Scientist: The target is an acylphosphatase from Bacteroidota: MTALQITISGRVQGVGFRYYIFRAAQELRIKGIIKNLPDGKVYIEAEGDPQNIEIFLEKCREGPPLAYVTHIHITECLPSGYNDFRVAYGY

The starting nanobody, numbered sequentially like the target, is: EVQLQASGGGLVQAGGSLRLSCAASGSSFRIYVMAWYRQSPGKERELVAKSSGGSNSYADSVKGRFTISNDAAKNTVDLQMNSLKPEDTAVYYCNAEAAYPGRGSIDIYIVWGQGTQVTVSS

Predicted starting complex, target first:
Amino acid sequence: MTALQITISGRVQGVGFRYYIFRAAQELRIKGIIKNLPDGKVYIEAEGDPQNIEIFLEKCREGPPLAYVTHIHITECLPSGYNDFRVAYGY
Amino acid sequence: EVQLQASGGGLVQAGGSLRLSCAASGSSFRIYVMAWYRQSPGKERELVAKSSGGSNSYADSVKGRFTISNDAAKNTVDLQMNSLKPEDTAVYYCNAEAAYPGRGSIDIYIVWGQGTQVTVSS
């Protein structure tokens, strides 16, 4: 079980990013939350199997076709115990 | 700051070959993922080839025709494009991921180069 806090910068809001990541999380059995931040960034808490987390991070780096990711900040954390992956309000 | 410079584009007849080169420069960087994308007018950007962790992957439309290679000593990645088709006409972009580990965290910067035009005439 690996748990991460991930902050993604670039052209990442208004481009289908949260839905793209939500679908990836479902396919990879990743639990957590994703939301837009007021400063234009996307924030994710993700927990799951280490191999699937690595594939999930590849999805985050790539983004959907209209996205333009420029920076990702990753912090390892203790699992929060999420039961699903949710899209939260955040702007 | 890492900067990318792509070169090697041009005009070529169908069936011909081109070699694109992407050079990375900067004061402090460790590059571990490099990729080539392309974008044709009116179409979305698509991944063409990616070099990551000692393995390479390719879009289905270019498998067997394009080869990505890297030279870690020069911090370059090249895209050898053979058997070119008019459908390969696009602006080609390289990008790179540079990792900066910190205490309890890691920052990954994704840097995009300026595009280089490839035009394949019939």

Colleague: All structures and binding changes here are computed, not measured.

Scientist: Were the binder to carry Ser105 to Gly and Tyr109 to Phe, both in CDR3, how would it fare?

Colleague: Likely far worse than the parent, our starting design. Ser105 only grazes the target and Tyr109 rests against the target's His71, yet the variant has no reliable pose. Glycine may loosen the loop, or the tyrosine hydroxyl may matter.

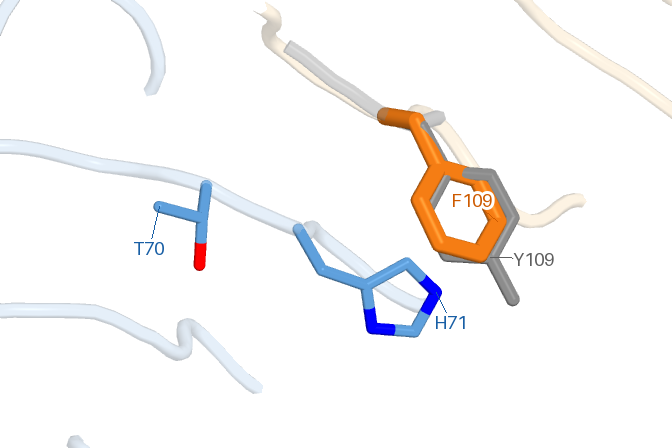
Tyr109 to Phe beside Thr70 and His71, with the old side chain gray, the new orange and target residues blue. These views use one predicted model apiece and draw its polar contacts as dashes; the text goes by what most predictions agree on, which may be fewer bonds.

Scientist: Is Ile108 to Phe with Ile110 to Pro a gain or a loss?

Colleague: A large predicted loss, with no dependable pose. Both CDR3 isoleucines lean on the target's helical Arg61, and their backbones hydrogen-bond to its strand at Ile72 and Thr70, respectively. Proline lacks an amide hydrogen and could break that pairing, while phenylalanine may crowd it.

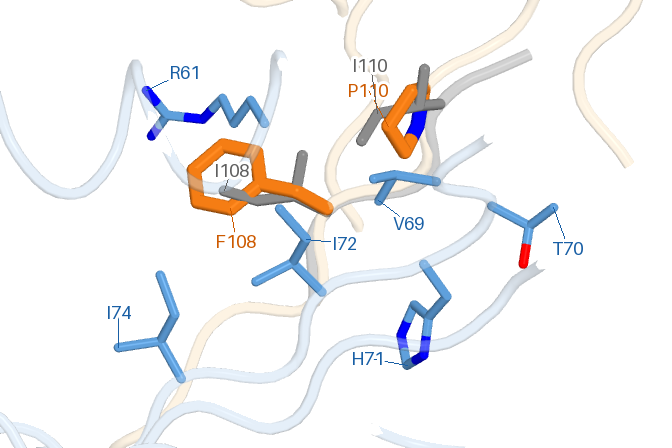
Ile108 to Phe and Ile110 to Pro near target Arg61, Thr70 and Ile72.

Scientist: Which way do Gly104 to Phe, Ser105 to Thr and Asp107 to Ser push binding?

Colleague: Downward, in the prediction, and the pose becomes uncertain. Gly104 and Ser105 merely brush the strand, but Asp107, also in CDR3, hydrogen-bonds to the target's His71 and His73. Serine may be too short to bridge them.

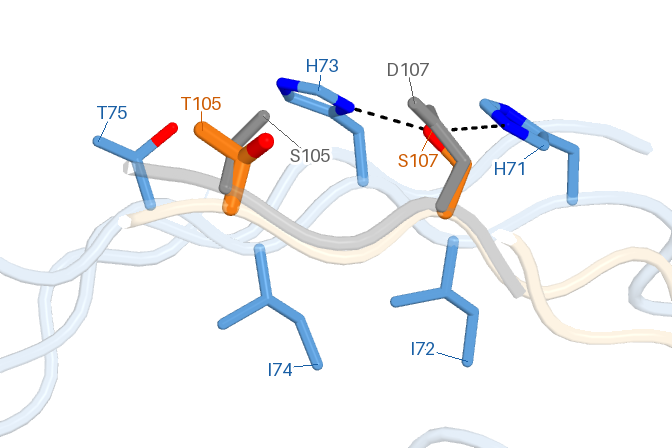
Asp107 to Ser and Ser105 to Thr near target His71, His73 and Thr75.

Scientist: Assuming Ile106 to Leu, Asp107 to Lys and Tyr109 to Gly were built together, would they beat the parent?

Colleague: Probably not; they fall far short, without a credible pose. Ile106 pairs with and lies against the target's Ile74. Lysine offers the histidines no hydrogen-bond acceptor, and glycine removes the cover over His71, so several causes are plausible.

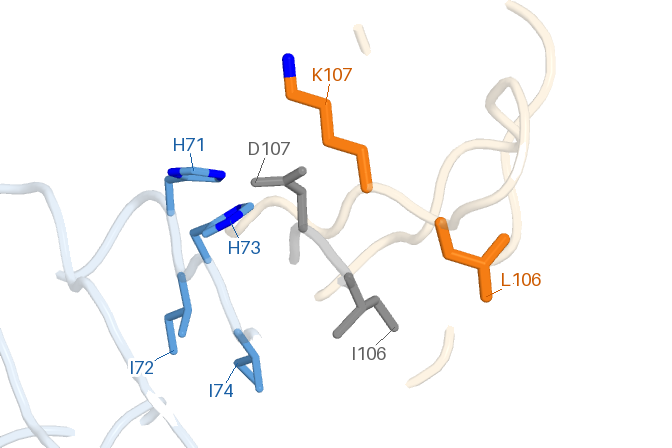
Ile106 to Leu and Asp107 to Lys, overlaid on the parent's pose, near target His71, His73 and Ile74.

Scientist: How would Ile106 to Gln with Asp107 to Ile fare?

Colleague: Likely far worse, with no settled pose. The pair puts a polar group by the target's hydrophobic Ile74 and a hydrocarbon by its histidines, which seems mismatched on both sides.

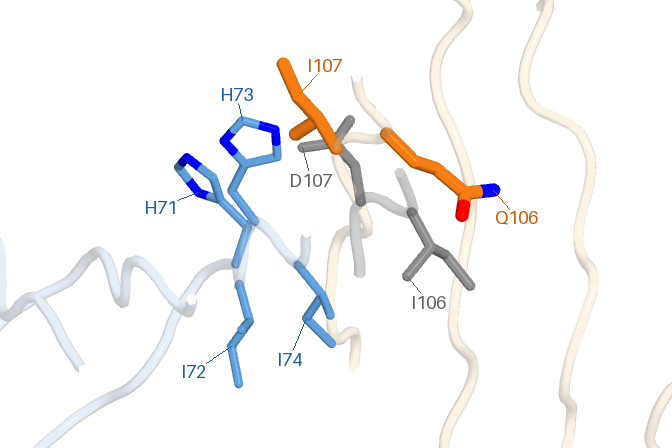
Asp107 to Ile and Ile106 to Gln near target His71, His73 and Ile74.

Scientist: Is Arg30 to Ser in CDR1, with Tyr58 to Glu in CDR2, a gain or a loss?

Colleague: A predicted loss. Neither position touches the target consistently, before or after, so contacts don't explain it.

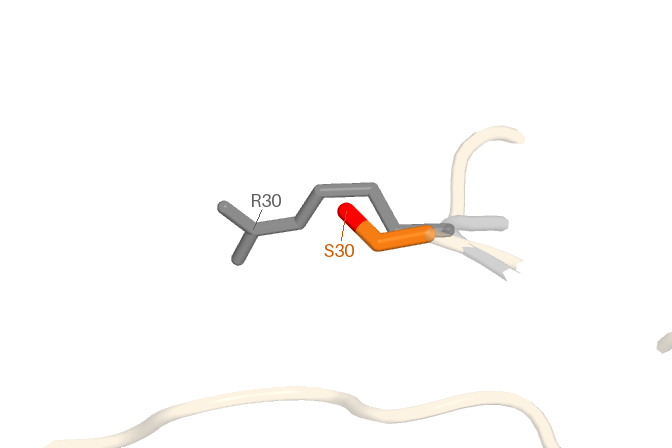
Arg30 to Ser, with no target residue near enough to draw.

Scientist: Where do Glu97 to Tyr, Ser105 to Glu and Asp107 to Glu push binding?

Colleague: Sharply downward, by prediction, leaving no reliable pose. Tyrosine cannot keep the salt bridge from CDR3's Glu97 to the target's Arg61. Glu107 retains its charge but may overreach the histidines.

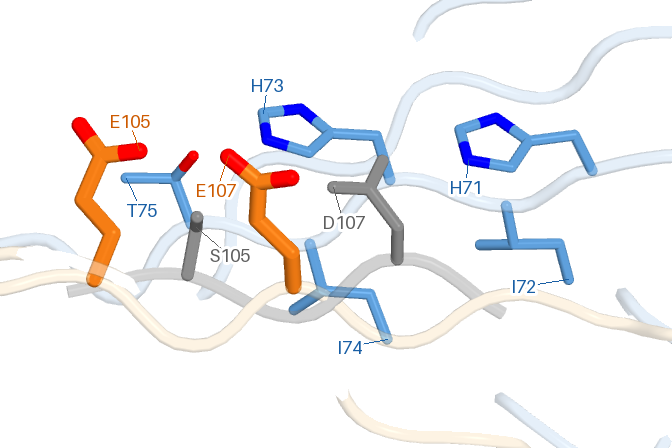
Asp107 to Glu and Ser105 to Glu near target His71, His73 and Thr75.

Scientist: Would Tyr109 to Glu with Ile110 to Phe beat the parent?

Colleague: Probably not; it falls short. Phe110 keeps isoleucine's backbone bond and its contacts with the target's Arg61, Val69, Thr70 and Ile72, but Glu109 only skims His71. Framework Glu44 and Arg45 also lose their holds on the target's loop, at Pro65 and Ala67. Thinner packing may be the cost.

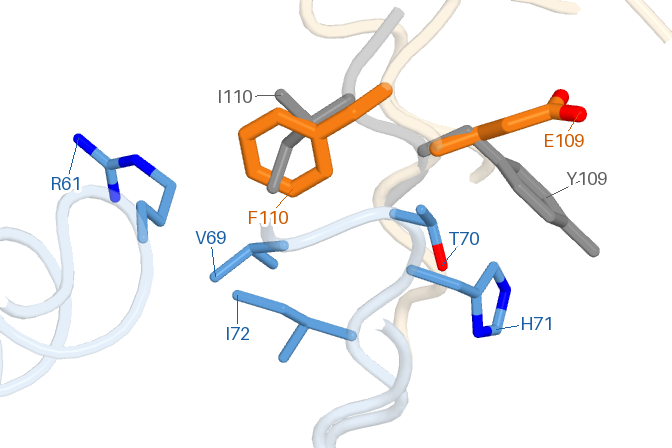
Ile110 to Phe and Tyr109 to Glu near target Arg61, Thr70 and His71.

Scientist: How would Glu97 to Trp, Gly104 to Leu and Asp107 to Gln fare?

Colleague: Likely far worse, with the pose unresolved. The Arg61 salt bridge goes, bulk replaces glycine, and a longer, neutral group faces the histidines. Any could contribute.

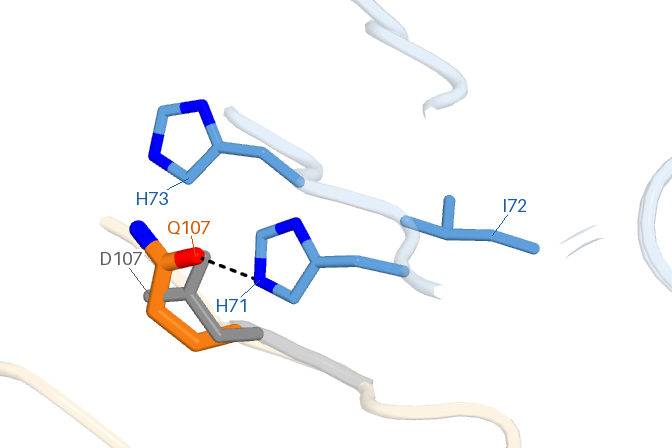
Asp107 to Gln near target His71, Ile72 and His73.

Scientist: Gly104 to Asp with Ser105 to Asp: gain or loss?

Colleague: A large predicted loss, with no trustworthy pose. The original residues hardly touch the target, but two added negative charges near its Glu76 might be repelled.

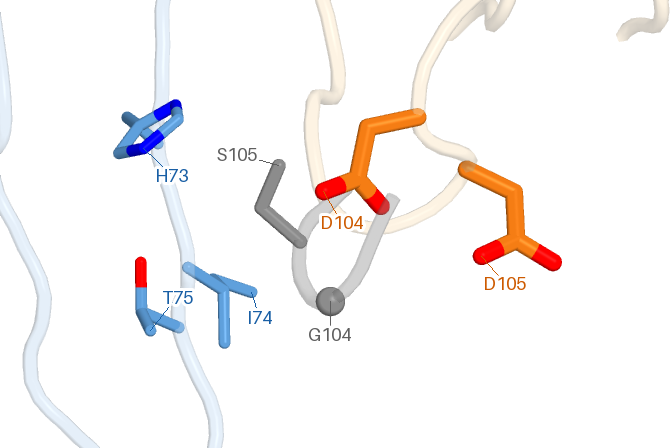
Ser105 to Asp and Gly104 to Asp, overlaid on the parent's pose, near target His73, Ile74 and Thr75.

Scientist: Which way does Ser105 to Gly with Tyr109 to Val push binding?

Colleague: Steeply downward in the model, again without a firm pose. Both Gly105 variants suffer, hinting at unwelcome flexibility, though both also alter the side chain against the target's His71.

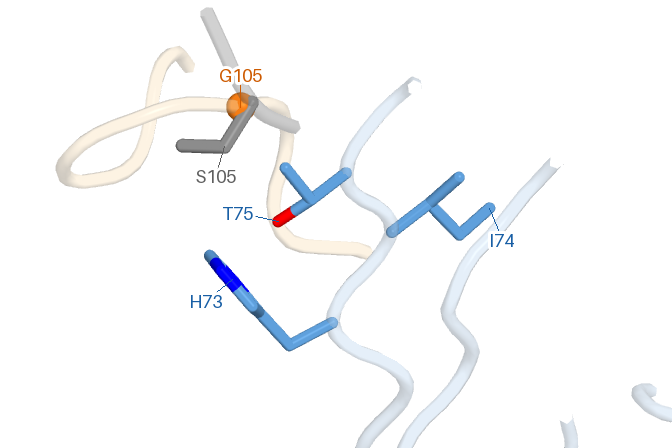
Ser105 to Gly near target His73, Ile74 and Thr75.

Scientist: Would Ile106 to Phe, Tyr109 to Thr and Ile110 to Ser beat the parent?

Colleague: Probably not; they fall far below it, with no convincing pose. Small polar residues plausibly give up packing on the target's His71 and around Val69, while a ring may fit poorly by Ile74.

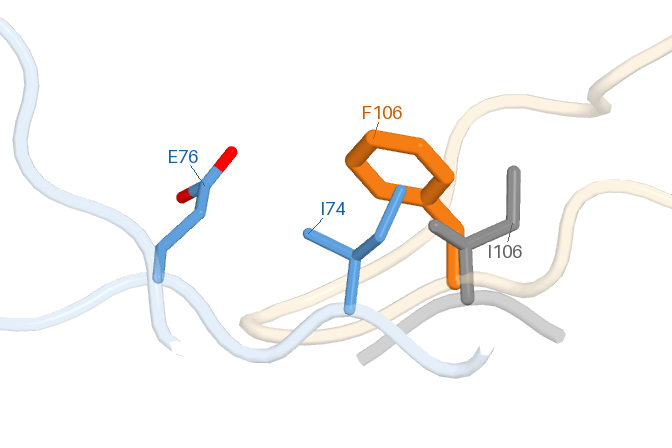
Ile106 to Phe near target Ile74 and Glu76.

Scientist: Were the binder to carry Ser105 to Tyr and Tyr109 to Ile, how would it fare?

Colleague: Likely better, so this becomes the parent. Tyr105 lies against the target's His73, which serine only grazed, and Ile109 maintains contact with His71. Ile106 stops packing against Ile74, and Ile110 against Ile72, but covering both histidines may outweigh that.

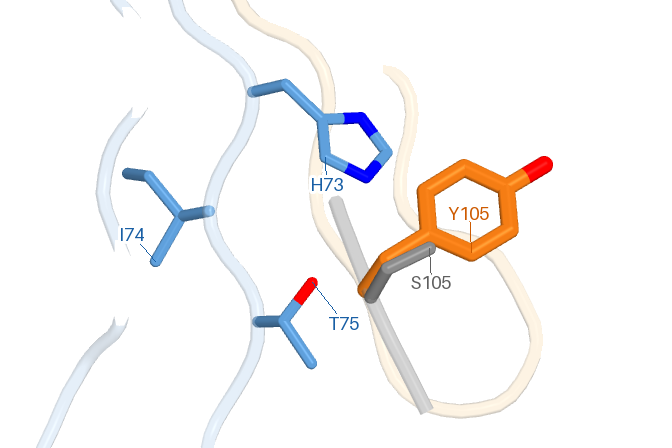
Ser105 to Tyr near target His73, Ile74 and Thr75.

Scientist: Are Glu97 to Gln, Tyr105 to Thr and Ile110 to Leu together a gain or a loss?

Colleague: A predicted gain, and all three carry forward. Gln97 trades the salt bridge for packing and a hydrogen bond to Arg61's backbone. Thr105 reaches the target's Thr75 as well as His73. Leu110 stays paired with Thr70, shifting from Arg61 and Val69 toward Tyr68.

Elsewhere, the binder's Tyr32 meets Arg61, Gly104 pairs with Glu76, and framework Trp112 hydrogen-bonds to Tyr68, while Glu44 and Arg45 release the target's loop. The longer strand pairing may help. Thr105 also appeared in a losing variant, so context seems to matter.

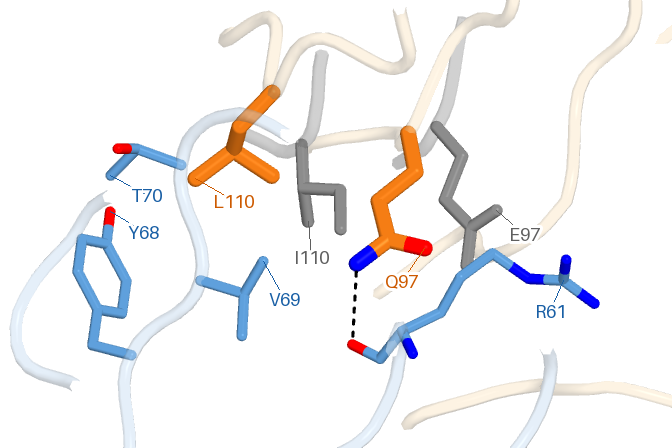
Ile110 to Leu and Glu97 to Gln near target Arg61, Tyr68 and Thr70.

Scientist: Where do Asp107 to Asn and Ile108 to Leu push binding?

Colleague: Far downward, by prediction, with no dependable pose. Both are conservative, but asparagine removes the charge facing the target's histidines, and leucine moves the branch beside Arg61. Either fit may be exacting.

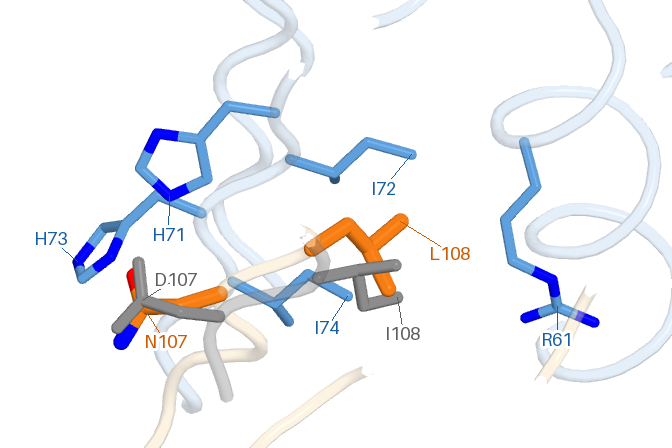
Ile108 to Leu and Asp107 to Asn, overlaid on the parent's pose, near target Arg61, His71 and His73.

Scientist: Would Tyr32 to Phe in CDR1, with Ser52 to Glu in CDR2, beat the parent?

Colleague: Most likely, yes, making it the new parent. Phe32 keeps a ring against the target's Arg61. Ser52 only brushed Glu62, whereas Glu52 forms a salt bridge with Arg61, a plausible source of the gain. Framework Tyr37 now hydrogen-bonds to Glu62 and Glu44 returns to Pro65. Gln97's bond to the Arg61 backbone lapses, as do Leu110's packing and Trp112's hydrogen bond with Tyr68.

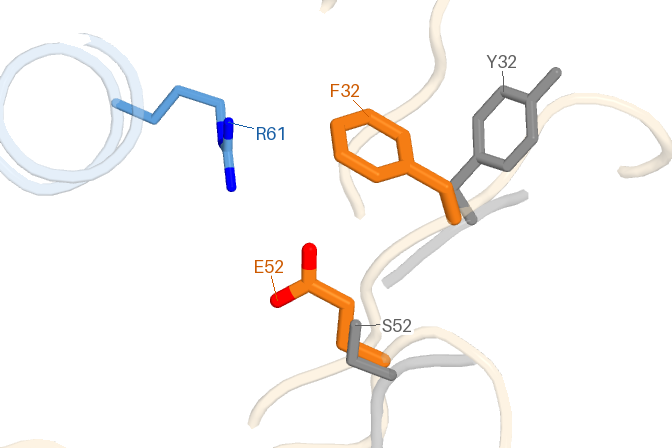
Tyr32 to Phe and Ser52 to Glu beside target Arg61, with the old binder overlaid on the new pose.

Scientist: How would Gly104 to Pro with Ile106 to Leu fare?

Colleague: Likely worse. Both backbone pairings, with the target's Glu76 and Ile74, survive, and Leu106 even adds packing against Ile74. Contacts don't explain the drop; proline might strain the loop.

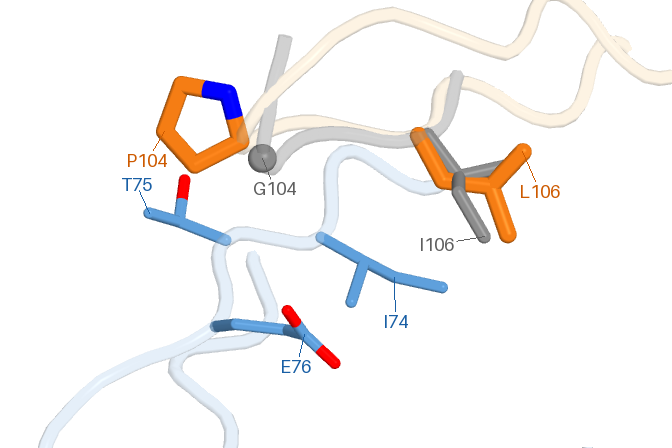
Ile106 to Leu and Gly104 to Pro near target Ile74, Thr75 and Glu76.

Scientist: Which design is best overall?

Colleague: The one carrying Phe32, Glu52, Gln97, Thr105, Ile109 and Leu110, predicted to bind far better than the start, with a confident interface: EVQLQASGGGLVQAGGSLRLSCAASGSSFRIFVMAWYRQSPGKERELVAKSEGGSNSYADSVKGRFTISNDAAKNTVDLQMNSLKPEDTAVYYCNAQAAYPGRGTIDIILVWGQGTQVTVSS

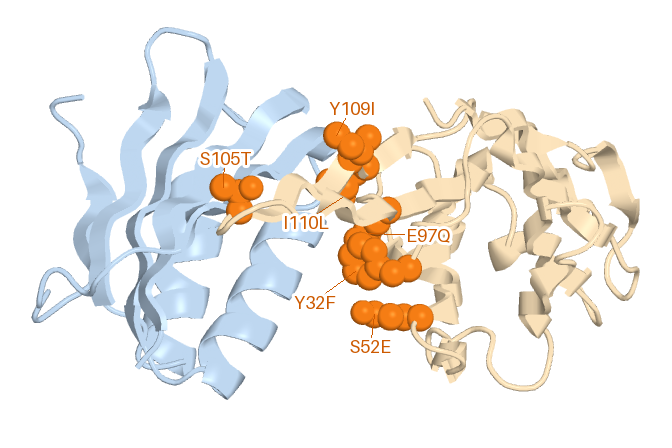
The final complex, target pale blue and binder pale orange, with changed side chains as orange spheres.

Scientist: What does this target want from a binder?

Colleague: The predictions favor a CDR3 that lies along the target's strand, with Gly104, Ile106, Ile108 and Leu110 pairing backbone to backbone with Glu76, Ile74, Ile72 and Thr70. They favor a short acid, Asp107, between the target's histidines, flanked by uncharged packing residues at 105 and 109.

The target's Arg61 suits hydrophobic cover from Phe32, Ile108 and Leu110, a hydrogen bond from Gln97 and a salt bridge from Glu52. The framework helps too: Tyr37 and Arg45 engage Glu62, Glu44 and Arg45 rest on Pro65, and Trp112 lies against Tyr68.

The predictions argue against replacing Gly104, Ile106, Asp107 or Ile108, against glycine or acids at 105, and against proline or serine at 110. Every substitution came with others, so these preferences remain inferences.